Target, succinate dehydrogenase assembly factor 2, mitochondrial, from Trichuris: MHSKILSAVPRLVNLTSWRSCAQFTIPTRKAVPKDETLEVKRARLLYQSKKRGILENGILLGNFFSAYGSQLSPDQLATYDDLVNGGYPEWDLYYWICGLRPVPEEIKSDVLQMITVFVQGFRKKM
Starting binder, a 66-residue minibinder: SELEEIERLYEERYREDKEELRKELAGNPELFKKIEKKFDKEFKKRMEAFLKYFFPEEFRRRKRAQ

The predicted pose of the binder on its target:
């Protein structure tokens, strides 16, 4: 049995999130510090917010960061960076930012609360 | 409309993801064809779940018009 066939089985179970599963198996964020200005960091995070492993997160996080990214303090940007680059499974992140699953204590933050409030306001119930 | 733009984003991502799957299975096109229908069905369900949750009135209006 060759590994190509075995590696395809997990993708078959969750085909529409295949890129998210591959992204989850990627090693944790590189340890080498980047020499970036705050302005460059905001631009990078905007791009990373829009380009998620699942489209749903790209829509929600992209819209959040477009609206709030310039208002986040440097500490809040670092918290946001850790959240979106922390290697969490994309569907877990989706349910956390929607407020539909309990948030693990280690990722709770004022930034995550801001995102959840934004996402609830994104709903067009009427 | 905002719903139509989201549908366009889903369709674009659907094409991109399906092409990536086809490339991964390029050595076995019969396997790709076999799972393509499940991939299409799951993608439609995923899009409809998002639209139903975030745009429930617009989603219901579209279903009645069908």
């Amino acid at each position: 049995m060759h590994s190509k066939i075995l590696s395809a089985v997990p993708r078959l179970v969750n085909l529409t999130s295949w890129r998210s599963c591959a992204q989850f198996t990627i090693p944790t964020r590189k340890a080498v510090p980047k020499d970036e200005t705050l302005e460059v960091k905001r631009a990078r995070l905007l791009y990373q917010s829009k380009k998620r492993g699942i489209l749903e997160n790209g829509i929600l996080l992209g819209n959040f960061f477009s609206a709030y990214g310039s208002q986040l303090s440097p500490d809040q940007l670092a918290t946001y960076d850790d959240l979106v680059n922390g290697g969490y499974p994309e569907w877990d992140l989706y349910y956390w930012i929607c407020g539909l699953r309990p948030v693990p204590e280690e990722i709770k933050s004022d930034v995550l609360q801001m995102i959840t409030v934004f996402v609830q306001g994104f709903r067009k119930k009427m | 409309s905002e719903l139509e733009e989201i549908e366009r984003l889903y369709e674009e991502r659907y094409r991109e993801d399906k092409e990536e799957l086809r490339k991964e299975l390029a050595g076995n096109p019969e396997l790709f064809k076999k799972i393509e229908k499940k991939f299409d069905k799951e993608f439609k369900k995923r899009m409809e779940a998002f639209l139903k949750y975030f745009f429930p009135e617009e989603f219901r209006r579209r279903k009645r018009a069908q």

The structures and binding effects described here all come from computation; none was measured in a laboratory.

What happens if the starting binder takes glutamine in place of Glu2 and valine in place of Ile6, both on helix 1, and methionine in place of Phe55, in the loop after helix 2? Together these mutations are predicted to be damaging, so the start remains the best design so far. Glu2 had a salt bridge with the target's Lys124, while Gln2 only grazes Phe122. Phe55 packed on Phe122 and Lys124; Met55 keeps just a weak touch on Phe122, perhaps because it lacks the aromatic ring. Val6 meets Ile59 as lightly as Ile6 did.

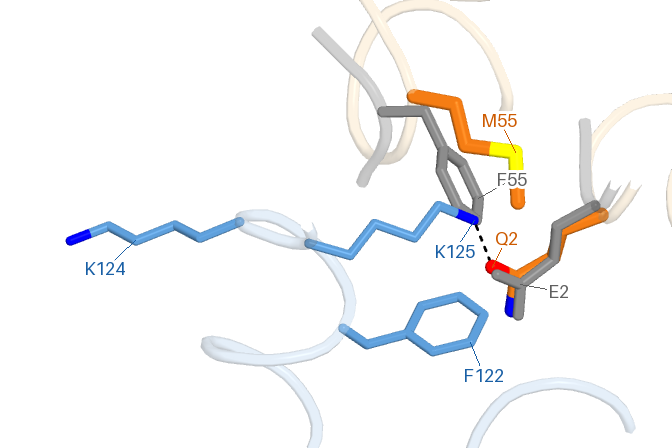
Glutamine in place of Glu2 and methionine in place of Phe55 (old side chains gray, new ones orange), near the target's Phe122, Lys124 and Lys125 (blue). Only one of the repeated predictions is pictured each time, with dashes for its possible hydrogen bonds; the description keeps to bonds found in a majority of the models.

How does the binder fare with lysine in place of Tyr10 and valine in place of Arg13, on helix 1, plus glycine in place of Tyr53, on helix 2? Predicted affinity is much lower, and the start is kept. Tyr10 packed on the target's Leu55 and Glu56, Arg13 hydrogen-bonded to the backbone of Gly53, and Tyr53 packed on Leu100 and Arg123. The model cannot place the new complex reliably. One likely factor is that glycine has no side chain to cover Leu100.

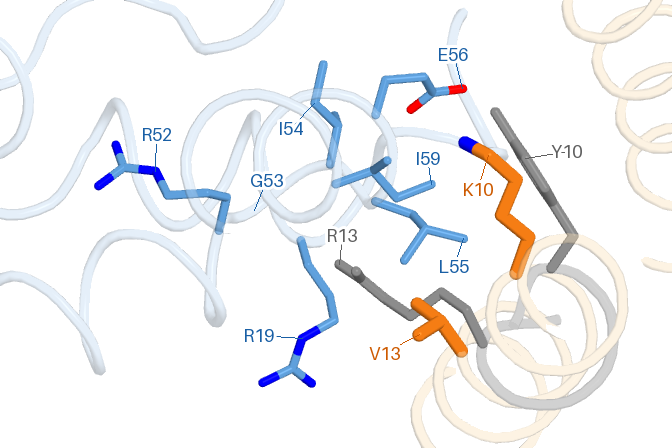
Valine in place of Arg13 and lysine in place of Tyr10, laid onto the earlier pose, near the target's Arg19, Arg52, Gly53, Ile54, Leu55, Glu56 and Ile59.

Next, would you accept alanine in place of Phe39 and glutamate in place of Phe54, on helix 2, with phenylalanine in place of Glu57, on helix 3? This design is expected to hurt binding badly, and it is set aside. Phe54 sat against the target's Leu60, Val119, Phe122 and Arg123, Phe39 against Leu15 and Thr16, and Glu57 against Met126. No trustworthy new contacts emerge. A charged side chain is probably a poor match for the greasy group around Phe54.

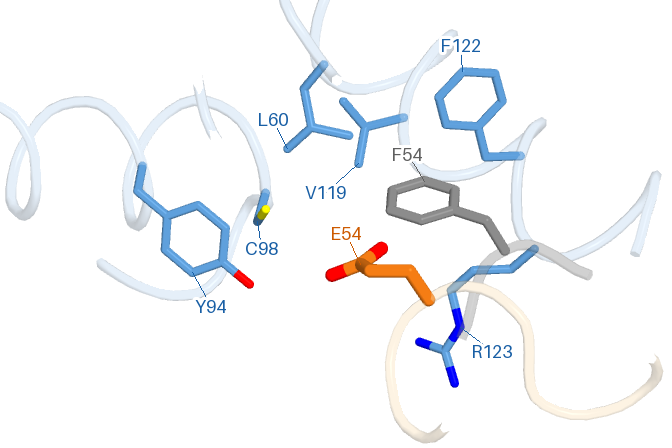
Glutamate in place of Phe54, near the target's Leu60, Tyr94, Cys98, Val119, Phe122 and Arg123.

What about glycine in place of Phe39, tyrosine in place of Arg46, also on helix 2, and glutamine in place of Glu57? Again the combination is predicted to be highly damaging, and the start stays in front. Arg46 formed a salt bridge with the target's Glu56, hydrogen-bonded to Thr16 and packed on Trp91. Tyrosine carries no positive charge to answer Glu56, which may explain part of the loss, though the modelled pose is too uncertain to show what replaces those contacts.

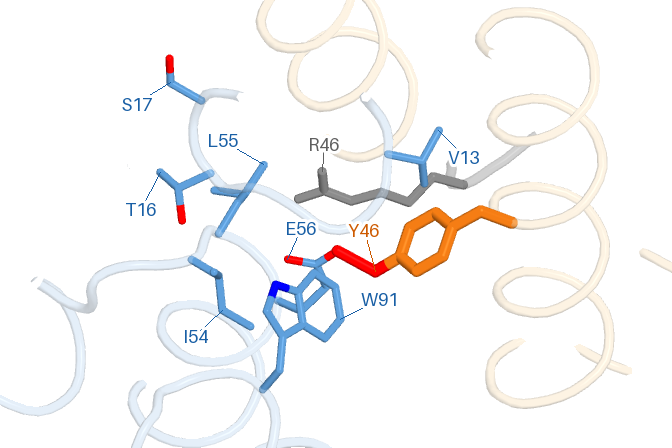
Tyrosine in place of Arg46, near the target's Val13, Thr16, Ser17, Ile54, Leu55, Glu56 and Trp91.

Now consider three mutations on helix 1: phenylalanine in place of Tyr10, glutamate in place of Asp17 and phenylalanine in place of Glu24. Predicted affinity is higher, and all three are carried forward. Phe10 gives up a hydrogen bond to the target's Glu56 but still packs on Leu55 and Glu56. Glu17 adds a light touch on Trp18. Phe24 packs on the target's Trp18 and Phe24, where an aromatic side chain plausibly suits aromatic neighbors better than a charged one.

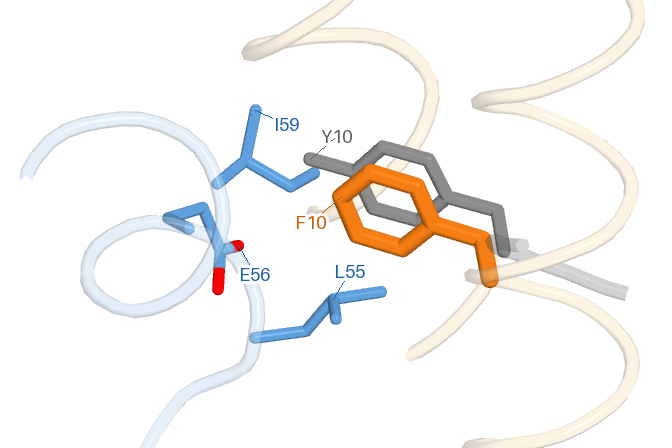
Phenylalanine in place of Tyr10, near the target's Leu55, Glu56 and Ile59.

Does it matter if aspartate replaces Asn28, in the loop between helices 1 and 2, alanine replaces Lys34, on helix 2, and alanine replaces Glu57? The set is predicted to be tolerated, with essentially no change, and the best design so far is left as it was. Residues 28 and 34 have no steady contact with the target before or after, which fits the flat result. Ala57 still packs on Met126, although the binder's Phe24 loses the target's Phe24.

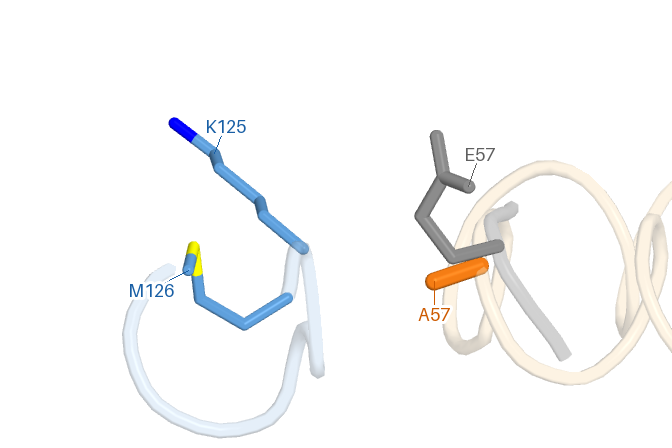
Alanine in place of Glu57, near the target's Lys125 and Met126.

Suppose methionine replaces Glu2, alanine replaces Glu20, on helix 1, alanine replaces Lys34 and methionine replaces Phe43, on helix 2. Is that an improvement? Predicted affinity is lower, so none is kept. Met2 gains packing on the target's Phe122, but Glu20 loses its salt bridge with Arg19, and uncharged alanine cannot restore it. Ala20 does pack on Trp18 and Arg19. Met43 touches Thr16 more weakly than Phe43 did.

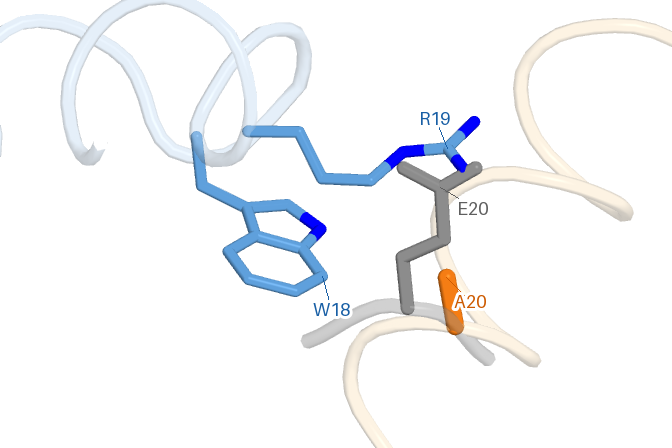
Alanine in place of Glu20, near the target's Trp18 and Arg19.

Could the binder use aspartate in place of Glu17, tyrosine in place of Phe24, tryptophan in place of Glu42 and glutamine in place of Tyr53? These mutations are expected to hurt, and the best design so far holds its place. The whole pose shifts. Residues 17, 24 and 42 lose the target, including Glu42's hydrogen bond to the backbone of Leu15. Gln53 gains a hydrogen bond to Tyr94 but gives up packing on Leu100 and Arg123. Bulky, neutral tryptophan may be a poor stand-in for Glu42, but the shift cannot be pinned on one mutation.

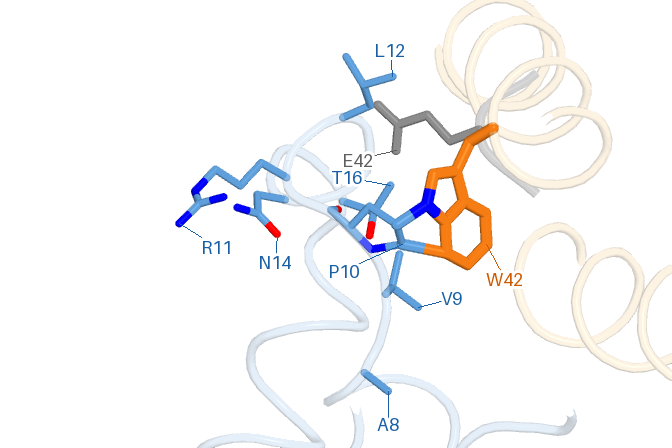
Tryptophan in place of Glu42, near the target's Ala8, Val9, Pro10, Arg11, Leu12, Asn14 and Thr16.

On helix 2, how about methionine in place of Phe39, aspartate in place of Glu42 and alanine in place of Tyr53? Predicted affinity is far lower, and the design is dropped. Phe39 packed on the target's Leu15 and Thr16, Glu42 on Leu15, and Tyr53 on Leu100 and Arg123. The new arrangement is not modelled confidently. Alanine is probably too small to do Tyr53's work.

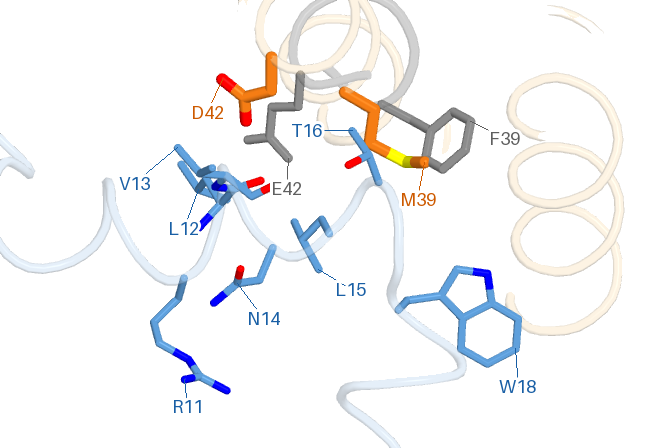
Aspartate in place of Glu42 and methionine in place of Phe39, near the target's Arg11, Leu12, Val13, Asn14, Leu15, Thr16 and Trp18.

Would tyrosine in place of Phe43, tyrosine in place of Phe50 and leucine in place of Phe54 suit helix 2? The trio is predicted to be severely damaging, so it goes no further. Tyr43 still packs on the target's Thr16. Tyr50 gains a hydrogen bond to the backbone of Glu56 but loses Leu60. Leu54 keeps only Phe122, losing Leu60, Val119 and Arg123, perhaps because it is smaller than phenylalanine.

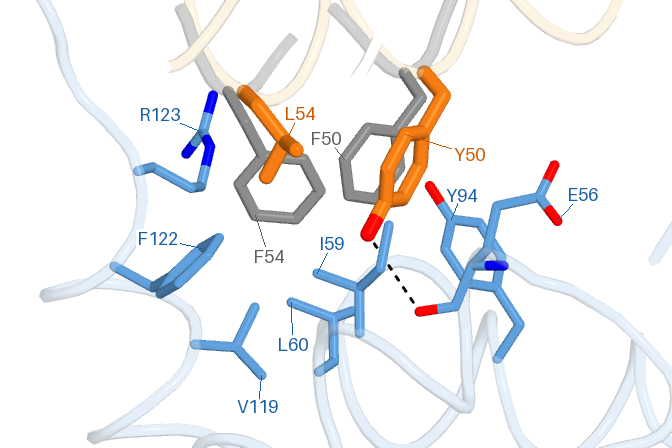
Leucine in place of Phe54 and tyrosine in place of Phe50, near the target's Glu56, Ile59, Leu60, Tyr94, Val119, Phe122 and Arg123.

What should we expect from histidine in place of Phe10, isoleucine in place of Arg46 and asparagine in place of Phe50? A large drop in predicted affinity follows, and the best design so far is unchanged. Phe10 packed on the target's Leu55 and Glu56, Arg46 paired with Glu56, and Phe50 packed on Glu56, Ile59, Leu60 and Tyr94. Small, polar asparagine seems ill suited to that last group, but the uncertain pose hides the details.

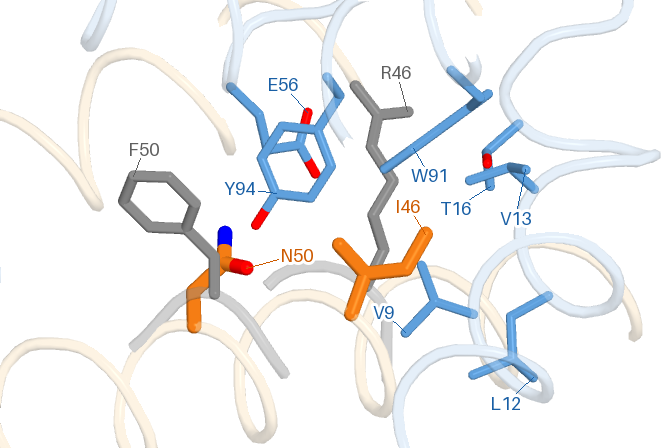
Isoleucine in place of Arg46 and asparagine in place of Phe50, laid onto the earlier pose, near the target's Val9, Leu12, Val13, Thr16, Glu56, Trp91 and Tyr94.

Try histidine in place of Arg13, alanine in place of Ile35, on helix 2, and histidine in place of Phe50: better or worse? Much worse, by prediction, and nothing is carried over. Arg13 hydrogen-bonded to the backbone of the target's Arg52 and Gly53, while Ile35 only brushed Leu15. Phe50's greasy packing may be harder for more polar histidine to reproduce. The model settles on no clear replacement contacts.

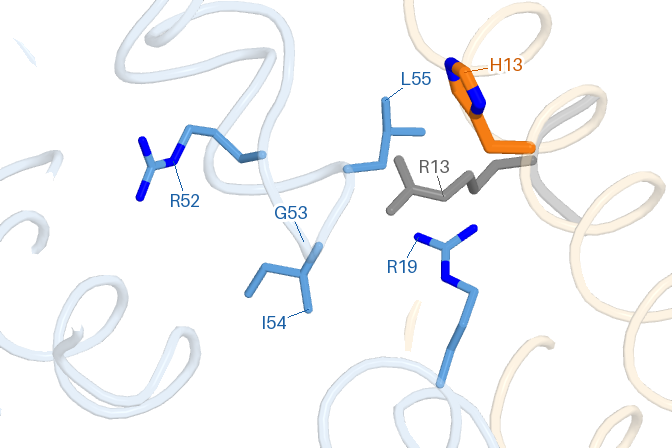
Histidine in place of Arg13, laid onto the earlier pose, near the target's Arg19, Arg52, Gly53, Ile54 and Leu55.

Arg13 lies close to the target's Arg19, a like charge. Does glutamate in its place help, alongside arginine in place of Lys45 and asparagine in place of Arg46? The design is predicted to be strongly damaging and is not adopted. Lys45 had no steady contact to lose, but Arg46 had its salt bridge with Glu56, which neutral asparagine cannot form. With no dependable pose, Glu13's own effect stays unknown.

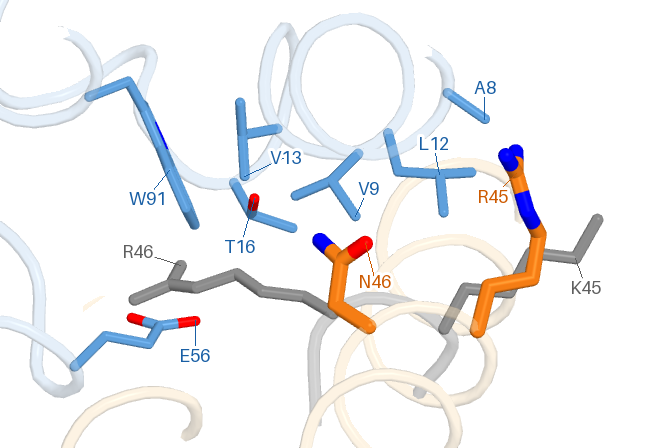
Asparagine in place of Arg46 and arginine in place of Lys45, laid onto the earlier pose, near the target's Ala8, Val9, Leu12, Val13, Thr16, Glu56 and Trp91.

What if aspartate replaces Asn28, glycine replaces Ile35 and leucine replaces Phe39? This combination is predicted to be advantageous, and it becomes the best design so far. Leu39 still packs on the target's Leu15, presumably because it stays greasy, but loses Thr16. Gly35 and Asp28 make no steady contact. Elsewhere, Leu9 gains Ile59, while Glu42 loses its hydrogen bond to the backbone of Leu15. The contacts do not settle which change matters most.

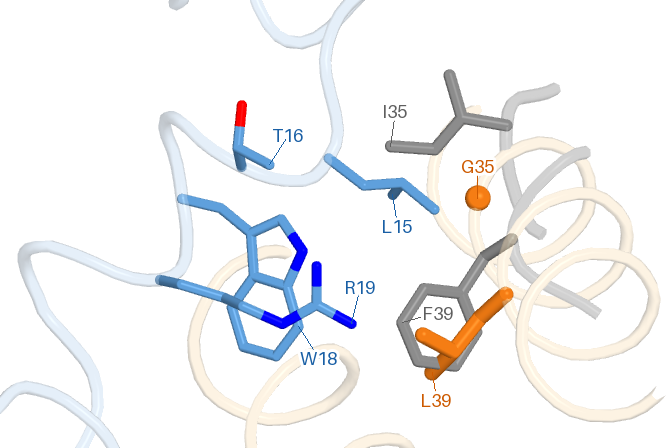
Leucine in place of Phe39 and glycine in place of Ile35, near the target's Leu15, Thr16, Trp18 and Arg19.

Is there room for aspartate in place of Glu2, phenylalanine in place of Ile6 and phenylalanine in place of Leu39? Predicted affinity falls sharply, so the previous design is retained. Phe6 packs on the target's Ile59, Phe122 and Met126, yet the pose shifts. Asp2 swaps the salt bridge with Lys124 for packing on Met126, and Phe39 loses Leu15. The larger side chain at position 6 may push the binder out of place.

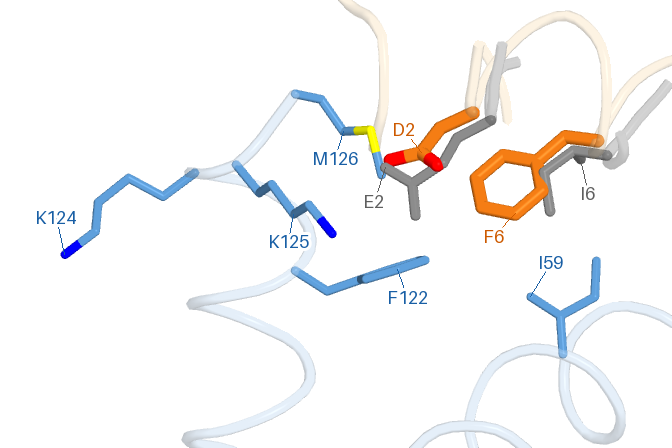
Phenylalanine in place of Ile6 and aspartate in place of Glu2, near the target's Ile59, Phe122, Lys124, Lys125 and Met126.

And with arginine in place of Glu2, tyrosine in place of Leu3, on helix 1, methionine in place of Phe43 and alanine in place of Glu57? The four are expected to help, and all are carried forward. Arg2 trades the salt bridge with the target's Lys124 for packing on Phe122, which its long chain may allow. Tyr3 and Met43 have no steady contact, and Ala57 still packs on Met126. Elsewhere, Phe50 gains Tyr94 and Phe122, and Tyr53 gains a hydrogen bond to Gln120.

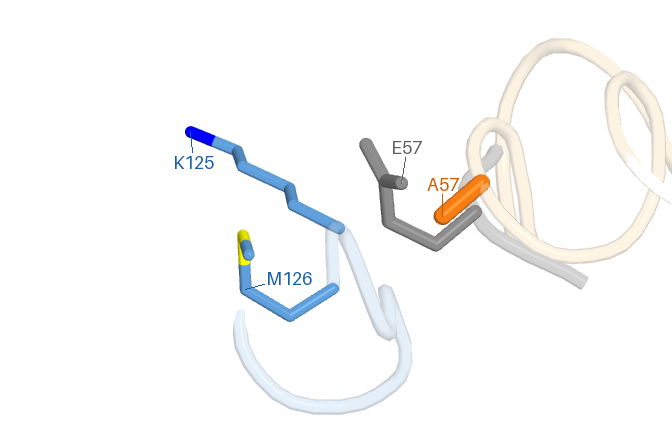
Alanine in place of Glu57, near the target's Lys125 and Met126.

That last design is the overall best, with predicted affinity far higher than the start's: SRYEEIERLFEERYREEKEELRKFLAGDPELFKKGEKKLDKEMKKRMEAFLKYFFPAEFRRRKRAQ

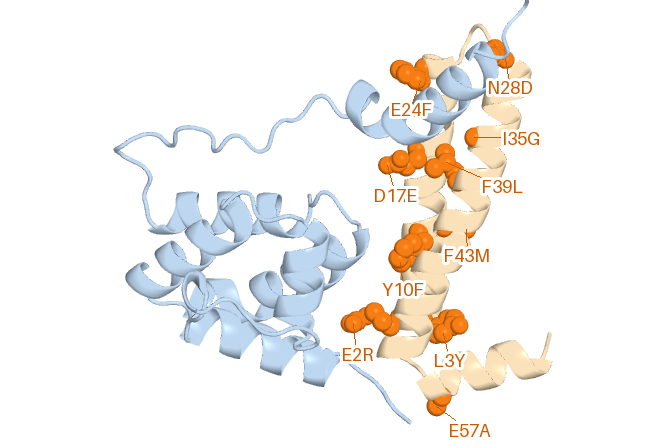
The whole final complex, with the target pale blue, the binder pale orange and the side chains that differ from the start shown as orange spheres.

What does this target want from a binder? The predictions favor aromatic side chains at positions 50 and 54, against the target's Ile59, Leu60, Tyr94 and Phe122. Every replacement tried there, even tyrosine at 50 or leucine at 54, belongs to a design that fares far worse. They also favor phenylalanine at 10, facing Leu55, and at 24, facing Trp18; tyrosine at 53, over Leu100 and Arg123; and arginine at 46, opposite Glu56. Arginine at 13, bonded to the backbone of Gly53, and glutamate at 42, which ends up paired with Arg19, also look worth keeping.

Other positions are more forgiving. Leucine serves at 39, alanine at 57, and residues 28 and 34 hardly meet the target. Position 2 is less clear, since arginine appears in an improved design while glutamine, methionine and aspartate appear in weaker ones. The choices to avoid are polar or charged side chains at 50 and 54, very small ones at 53, and uncharged ones at 46. Because mutations were always tested in groups, these remain well-supported suspicions, not isolated effects.